Scientist: How does an antibody grip a surface where acidic side chains, greasy patches and exposed loop backbone lie side by side? That is the problem at this site on a DUF4397 domain-containing protein from Hymenobacter.

The target is: MKHFILLIFLSLGSLLQVSCQKETVTDGVRVRVKNASSYQFKDVHIDTSGGTNDYGRLNAGKETEYAAYTQAYNYAYIKVTIDGRDLVLQPTDYVGETALESGKYTYRVGVSDLAAGRLSLALEKD

The starting antibody Fv is: VH: QVKLVESGGGVVQPGRSLRLSCEASGFTFSKYDMHWVRQAPGKGLEWVAVIFYKYGNIYYADSVKGRFTISRDNSKNTVFMQMDSLRAEDTAVYYCHRMRGRPGDYRDYWGQGTLVTVSS VL: DIQMTQSPSTLSASVGDRVTITCRASQFVQNFLAWYQQKPGKAPKLLIYKISSLQSGVPSRFSGSGSETHFTLTISSLQPDDVATYYCQEGFDYRTTFGQGTKVEIK

Co-folded model of the target and the binder:
């Protein structure tokens, strides 16, 4: 990515040693998804407002790998498929929300009401 | 200046239909979710429907599911609500609402409303 | 869906009084709690978002507080311009719910 090359360009000696440190300094926010429900998720989609990812099957209690995003918030757009039905969490209110600081985070996704198609979401800093 | 102007209200008999429109100006309409909120005379606010700009998802209050249809035409900067099988309980002022909630733009806007009266 | 219950339904107070309106949610609403003001014949106006954040242009005598299922709107010194009906609103996801409203009057 051309922007990472530009950051490295600023300090040649420091970049060689800094490049061995945590990815959170250069790539911003790392996020994974945890299936905190008792259901199998198929076709998990996430949109953090700073990027999107798609995952296949995510069994109950399992987590995805961390992925890098340029920006994320306490909430995200999340769609999962359970038994052929799409369930969506779609945030409607970002007023006053600050983008997450660099670091690793887990979106814990639950199912609060399967019949109504309602998901739940909690953010954990890892 | 952001402006939302509702139209299409009127007096109709129960079981009939009406189509509401809300014309928007002063912002990039295609990048915002749009809501309908209603208020019966002397009563409180009731959320009715939303159409999301991203992914195109549509949701309704239980009280109107199966009878009301929200839609949008981004080329006309307009959100619509088709109201079928109207009931006396649907009598209200209907507001077009651009809710806050987009990162970078936290302002909240309402139209002045259009009155729908459903009576025999 | 979430039920939002406000109290009181009507509040009568003198100019200069501290008034408090409460809103109770039937479920946990996290930070998705707002307060609106509505004057007769006018559209609602946002006062408070994210439980306690004051919208631009709103007088500092308004404040919001609370967490989980119990929230309050406070007017530290009631003014004649504050005569209105007040609504709490939750909007955790695509579904949004208003409280039934609290009418504030001057004695």
């Amino acid at each position: 990515m051309k922007h990472f090359i530009l950051l490295i360009f600023l300090s040649l000696g420091s970049l060689l040693q800094v490049s061995c440190q945590k990815e959170t300094v250069t790539d911003g926010v790392r996020v994974r998804v945890k299936n905190a429900s008792s259901y199998q998720f198929k076709d998990v989609h996430i949109d953090t407002s700073g990027g999107t990812n798609d995952y296949g099957r995510l069994n109950a209690g399992k987590e995805t790998e961390y992925a890098a995003y340029t920006q994320a918030y306490n909430y995200a757009y999340i769609k999962v498929t359970i038994d052929g039905r799409d369930l969506v969490l779609q945030p409607t209110d970002y007023v006053g929300e600050t983008a997450l600081e660099s670091g690793k985070y887990t979106y814990r996704v639950g199912v609060s009401d399967l019949a109504a198609g309602r998901l739940s979401l909690a953010l954990e800093k890892d | 200046q952001v402006k939302l102007v509702e139209s299409g209200g009127g007096v109709v008999q129960p079981g009939r239909s009406l189509r509401l429109s809300c014309e928007a100006s002063g912002f990039t309409f295609s990048k915002y979710d749009m809501h309908w909120v209603r208020q019966a005379p002397g009563k409180g606010l009731e959320w009715v429907a939303v159409i999301f700009y991203k992914y195109g998802n549509i949701y309704y209050a239980d009280s109107v599911k199966g009878r009301f249809t929200i839609s949008r035409d981004n080329s006309k900067n307009t959100v619509f609500m088709q109201m079928d099988s109207l009931r006396a309980e649907d009598t209200a002022v209907y507001y077009c609402h651009r809710m806050r909630g987009r990162p970078g733009d936290y302002r909240d806007y309402w139209g002045q409303g259009t009155l729908v009266t459903v009576s025999s | 869906d979430i039920q939002m219950t406000q109290s009181p339904s009507t509040l009568s107070a003198s100019v200069g009084d501290r008034v408090t309106i409460t809103c109770r949610a039937s479920q946990f609403v996290q930070n998705f709690l707002a307060w609106y003001q509505q004057k007769p014949g006018k559209a609602p106006k946002l006062l408070i978002y994210k439980i306690s954040s004051l919208q631009s242009g709103v007088p500092s005598r308004f404040s919001g507080s609370g967490s989980e299922t119990h929230f309050t709107l406070t007017i530290s010194s009631l003014q004649p311009d504050d005569v209105a009906t007040y609504y709490c609103q939750e909007g955790f996801d695509y579904r949004t719910t208003f409280g039934q409203g609290t009418k504030v009057e001057i004695k």

Colleague: Every structure and shift in binding here is computed, not measured. Numbering runs sequentially along each chain. H: and L: mark the antibody's heavy and light chains, and target residues have no prefix. Each mutant is compared with the template, the best design so far.

Scientist: L:Asp93 forms a salt bridge with Arg118 and a backbone hydrogen bond to Thr92. Which way does predicted affinity move with L:Asp93Tyr?

Colleague: Upward, so this becomes the template. Tyrosine keeps the backbone bond and takes over from L:Phe92 against Leu89. Covering that hydrophobic side chain may be worth more than the charge pair.

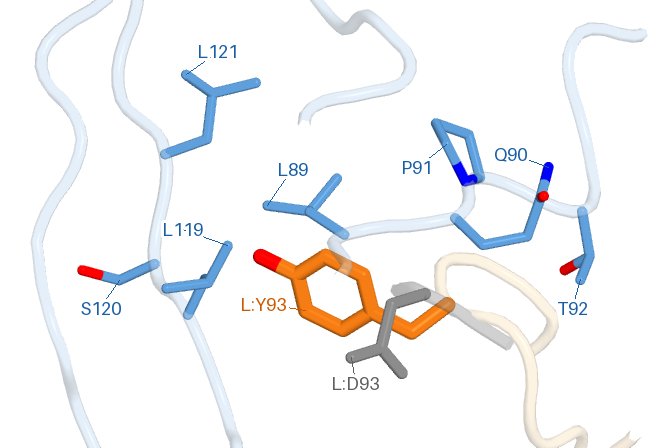
L:Asp93Tyr near Leu89, Pro91 and Thr92, with the old side chain gray, the new one orange and target residues blue. These views use one predicted model apiece and draw its polar contacts as dashes; a bond that most other predictions lack is treated as absent in the text.

Scientist: H:Phe52 rests against Gln90 and Thr92. Is H:Phe52Ala predicted to strengthen or weaken binding?

Colleague: To weaken it. Alanine makes no lasting contact, and the backbone bond between L:Tyr94 and Gln90 also disappears. The ring probably helps seat this target loop, and it stays.

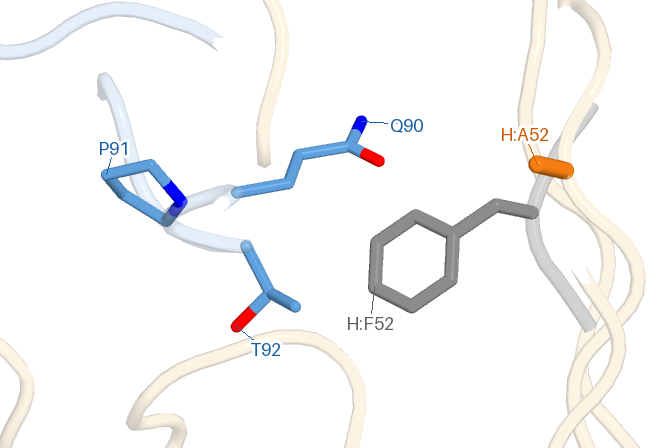
H:Phe52Ala beside Gln90, Pro91 and Thr92.

Scientist: H:Arg100 pairs with Asp93 and touches Val95, L:Lys50 bonds to Gly96's backbone, and L:Phe92 meets Tyr75 and Thr92's backbone. Does H:Arg100Tyr + L:Lys50His + L:Phe92Leu show enhanced predicted affinity?

Colleague: No, comparable, so the template stands. Tyrosine has no steady partner, histidine lies against Val95 and Gly96, and leucine still meets Tyr75. The old polar contacts may be dispensable, or gains and losses may cancel.

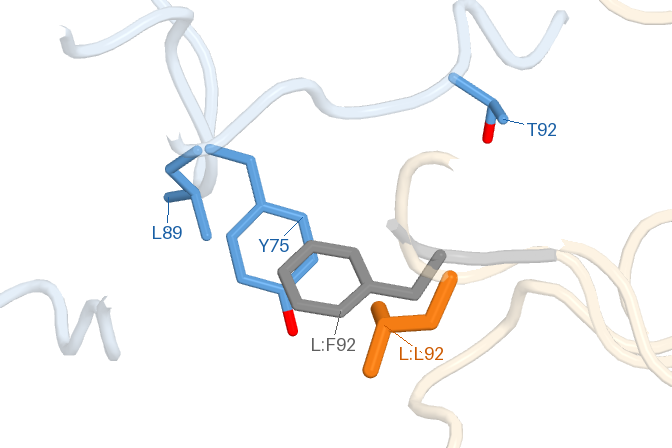
L:Phe92Leu with Tyr75, Leu89 and Thr92.

Scientist: H:Asn57 hydrogen-bonds to Tyr77. Is H:Asn57Ser expected to make the antibody stickier?

Colleague: No, less sticky, so asparagine stays. Serine bonds to Gln90 instead, and L:Tyr94 stops leaning on that residue. The shorter side chain probably cannot reach Tyr77.

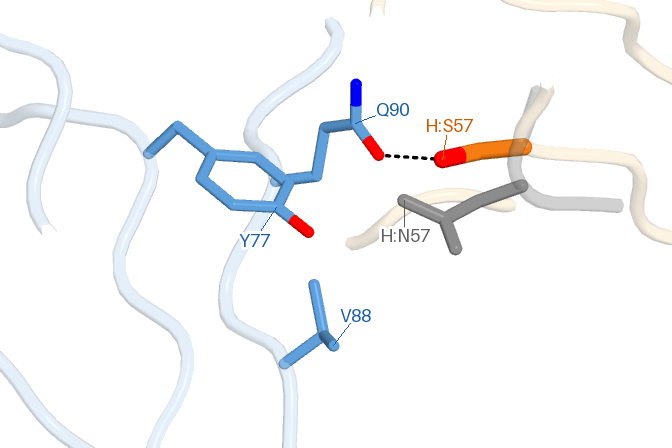
H:Asn57Ser among Tyr77, Val88 and Gln90.

Scientist: H:Arg100 still has its salt bridge to Asp93 and its contact with Val95. Where does computed affinity go with H:Arg100Met?

Colleague: Upward, and the change is kept. Methionine gives up Asp93 but holds Val95, which H:Tyr106 and L:Tyr49 release. A flexible, nonpolar chain plausibly suits the valine, while an exposed salt bridge often earns little because water competes for both charges.

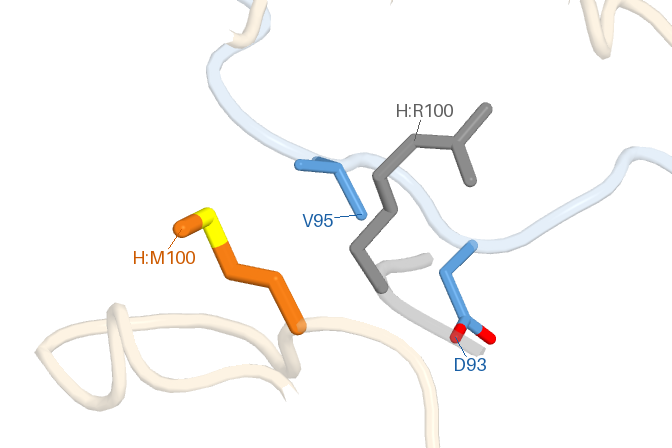
H:Arg100Met next to Asp93 and Val95.

Scientist: H:Tyr106 now has no stable contact, L:Phe92 touches Tyr75, and L:Tyr94 lies against Gln90, its backbone bonding to Gln90 and Thr92. Is H:Tyr106Leu + L:Phe92Gln + L:Tyr94His predicted to strengthen or weaken binding?

Colleague: To strengthen it, and all three enter the template. Leucine grazes Val95, glutamine keeps Tyr75 and pairs backbones with Thr92, and histidine retains the Gln90 contacts. Thr92 also gains a bond from L:Gly91 while losing those from L:Tyr93 and L:Tyr94. The loops may fit together better, but no single change can take the credit.

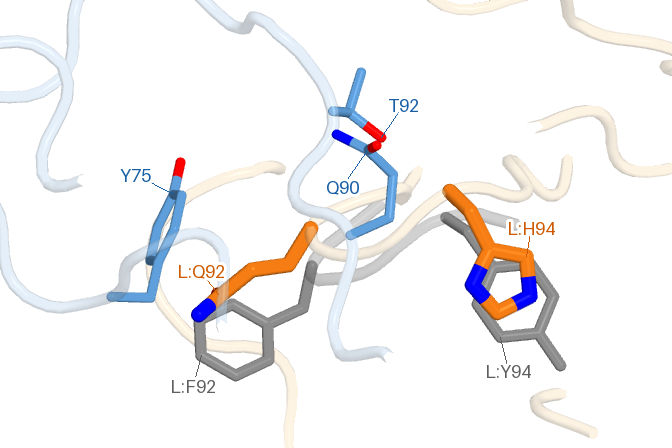
L:Phe92Gln + L:Tyr94His with Tyr75, Gln90 and Thr92.

Scientist: L:Arg95 only brushes Thr92. Does L:Arg95Trp enhance modelled affinity over the template?

Colleague: No, it is comparable, and arginine remains. Tryptophan lies against Arg118, which also gains a salt bridge from L:Asp1. The contacts don't explain why this brings no benefit.

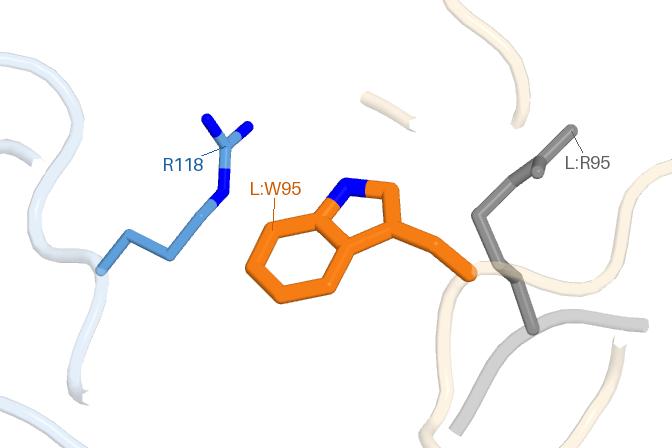
L:Arg95Trp beside Arg118.

Scientist: H:Gly56 has no steady partner, H:Met99 skims Thr92 and Asp93, and L:Arg95 brushes Thr92. Is H:Gly56Asn + H:Met99Glu + L:Arg95Trp expected to be stickier?

Colleague: No, far less sticky, so none is kept. Asparagine finds no partner either, glutamate meets Thr92, and tryptophan covers Leu89 and Arg118. Since tryptophan alone is neutral, suspicion falls on the new acid near Asp93, the loss of glycine's backbone freedom, or the combination.

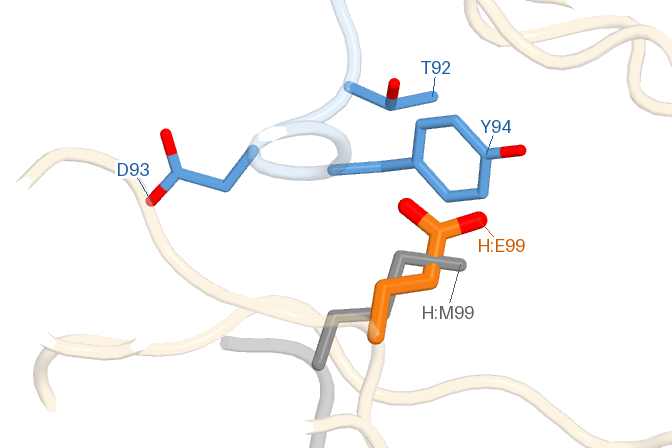
H:Met99Glu with Thr92, Asp93 and Tyr94.

Scientist: Given methionine's light touch on Thr92 and Asp93, which way does predicted affinity move with H:Met99Glu alone?

Colleague: Downward, so methionine stays. Glutamate sits close to Asp93, suggesting repulsion, and H:Phe52 loses Thr92. The drop is smaller than the triple mutant's, so this change probably explains only part of that one.

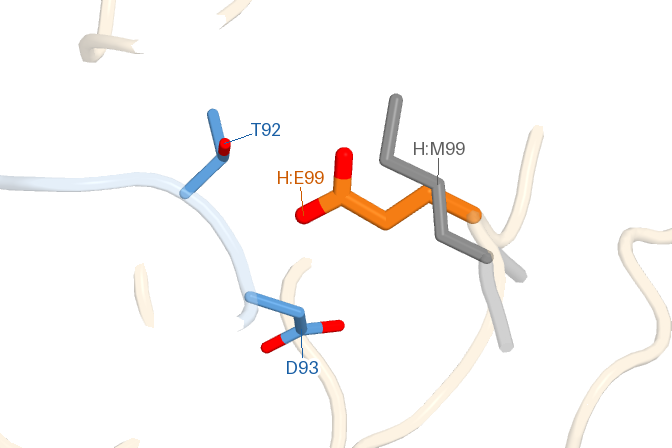
H:Met99Glu near Thr92 and Asp93.

Scientist: L:His94 rests on Gln90, and their backbones are hydrogen-bonded. Is L:His94Asn predicted to strengthen or weaken binding?

Colleague: To strengthen it, giving a new template. The backbone pairing survives, and the asparagine side chain adds hydrogen bonds to the main chain of Val88 and Gln90. Its short amide seems well placed for that exposed edge.

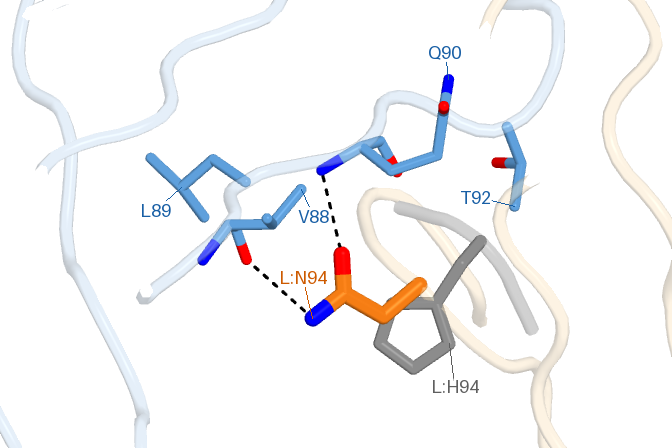
L:His94Asn alongside Val88, Leu89, Gln90 and Thr92.

Scientist: H:Tyr55 nestles against His45, Asp47 and Tyr77, hydrogen-bonding to the histidine and aspartate. Does H:Tyr55Leu show enhanced computed affinity?

Colleague: No, greatly diminished, and tyrosine stays. Leucine keeps only Tyr77, and H:Asn57 loses its bond to that residue. Hydrophobic bulk apparently cannot replace a ring that carries a hydroxyl to polar partners.

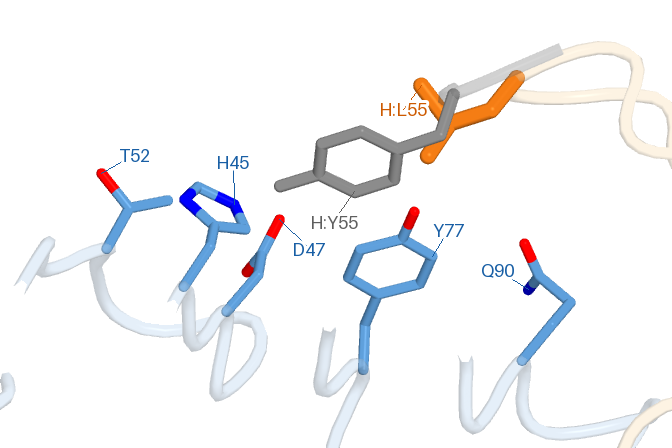
H:Tyr55Leu with His45, Asp47 and Tyr77.

Scientist: H:Pro103 grazes Tyr73 and Glu97, L:Lys50 bonds to Gly96's backbone, and L:Asn94 to that of Val88 and Gln90. Is H:Pro103Lys + L:Lys50Tyr + L:Asn94Gln expected to make the antibody stickier?

Colleague: No, less sticky, so the template holds. The new lysine has no lasting contact, and tyrosine trades Gly96 for Glu97. Glutamine keeps the Val88 bond and backbone pairing but loses the side-chain bond to Gln90. Lost hydrogen bonds or a looser loop without proline could be responsible; these effects aren't separated.

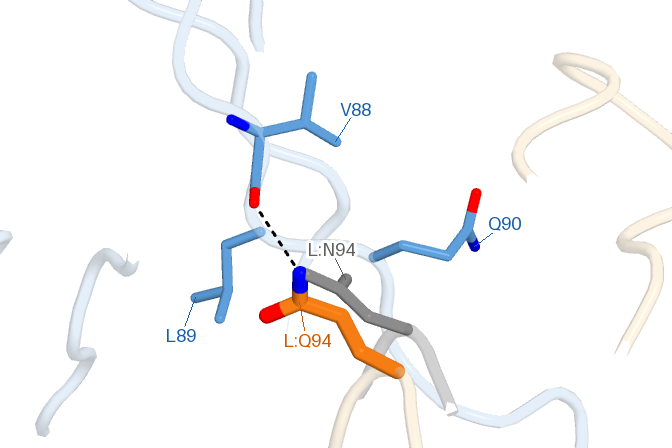
L:Asn94Gln beside Val88, Leu89 and Gln90.

Scientist: H:Arg102 makes only glancing contact with Asp93 and Tyr94 on the target. Where does modelled affinity go with H:Arg102His?

Colleague: Nowhere; it stays put, as does the template. Histidine just skims Val95, so this position seems peripheral with either residue.

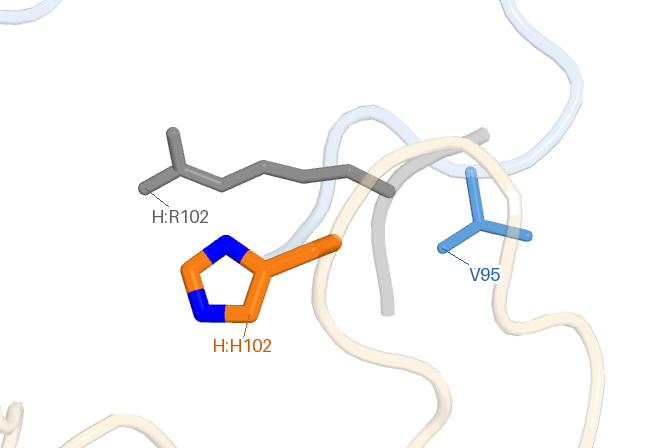
H:Arg102His near Val95, with the old antibody laid onto the new pose.

Scientist: H:Phe52 sits against Gln90 and Thr92. Is H:Phe52Asp predicted to strengthen or weaken binding?

Colleague: To weaken it, so phenylalanine remains. Aspartate touches and hydrogen-bonds to Gln90 but loses Thr92. Together with the alanine mutant, this suggests that a broad surface spanning both residues matters more than an added polar bond.

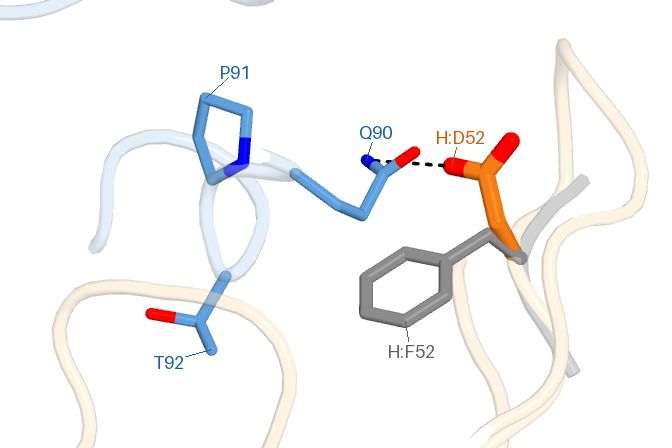
H:Phe52Asp with Gln90, Pro91 and Thr92.

Scientist: Which design comes out best overall?

Colleague: The one carrying H:Arg100Met + H:Tyr106Leu + L:Phe92Gln + L:Asp93Tyr + L:Tyr94Asn, the last reached by way of histidine. Its predicted binding is far better than the starting antibody's, and its interface is modelled with confidence.

Its sequence is: VH: QVKLVESGGGVVQPGRSLRLSCEASGFTFSKYDMHWVRQAPGKGLEWVAVIFYKYGNIYYADSVKGRFTISRDNSKNTVFMQMDSLRAEDTAVYYCHRMMGRPGDLRDYWGQGTLVTVSS VL: DIQMTQSPSTLSASVGDRVTITCRASQFVQNFLAWYQQKPGKAPKLLIYKISSLQSGVPSRFSGSGSETHFTLTISSLQPDDVATYYCQEGQYNRTTFGQGTKVEIK

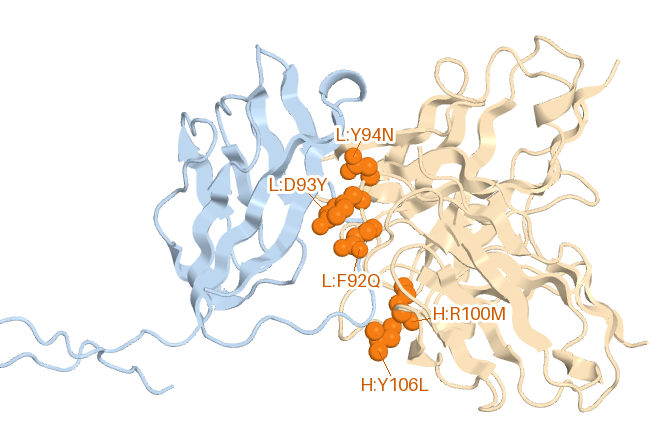
The whole final complex, with the target pale blue, the antibody pale orange and side chains that differ from the start as orange spheres.

Scientist: So what does this target want from a binder?

Colleague: In the heavy chain, the predictions favor a hydroxyl-bearing ring at H:Tyr55 for His45, Asp47 and Tyr77, a broad ring at H:Phe52 across Gln90 and Thr92, and an amide at H:Asn57 that reaches Tyr77. Flexible, nonpolar H:Met100 suits Val95.

In the light chain, they favor a loop that hydrogen-bonds along the stretch from Val88 to Thr92, with aromatic L:Tyr93 covering Tyr75, Leu89 and Pro91, and the short amide of L:Asn94 engaging the target's backbone.

They argue against giving up either heavy-chain ring, shortening H:Asn57, or placing an acid near Asp93 at H:Met99. A salt bridge need not be preserved for its own sake: at L:Tyr93 and H:Met100, uncharged contact with a hydrophobic patch is predicted to serve better.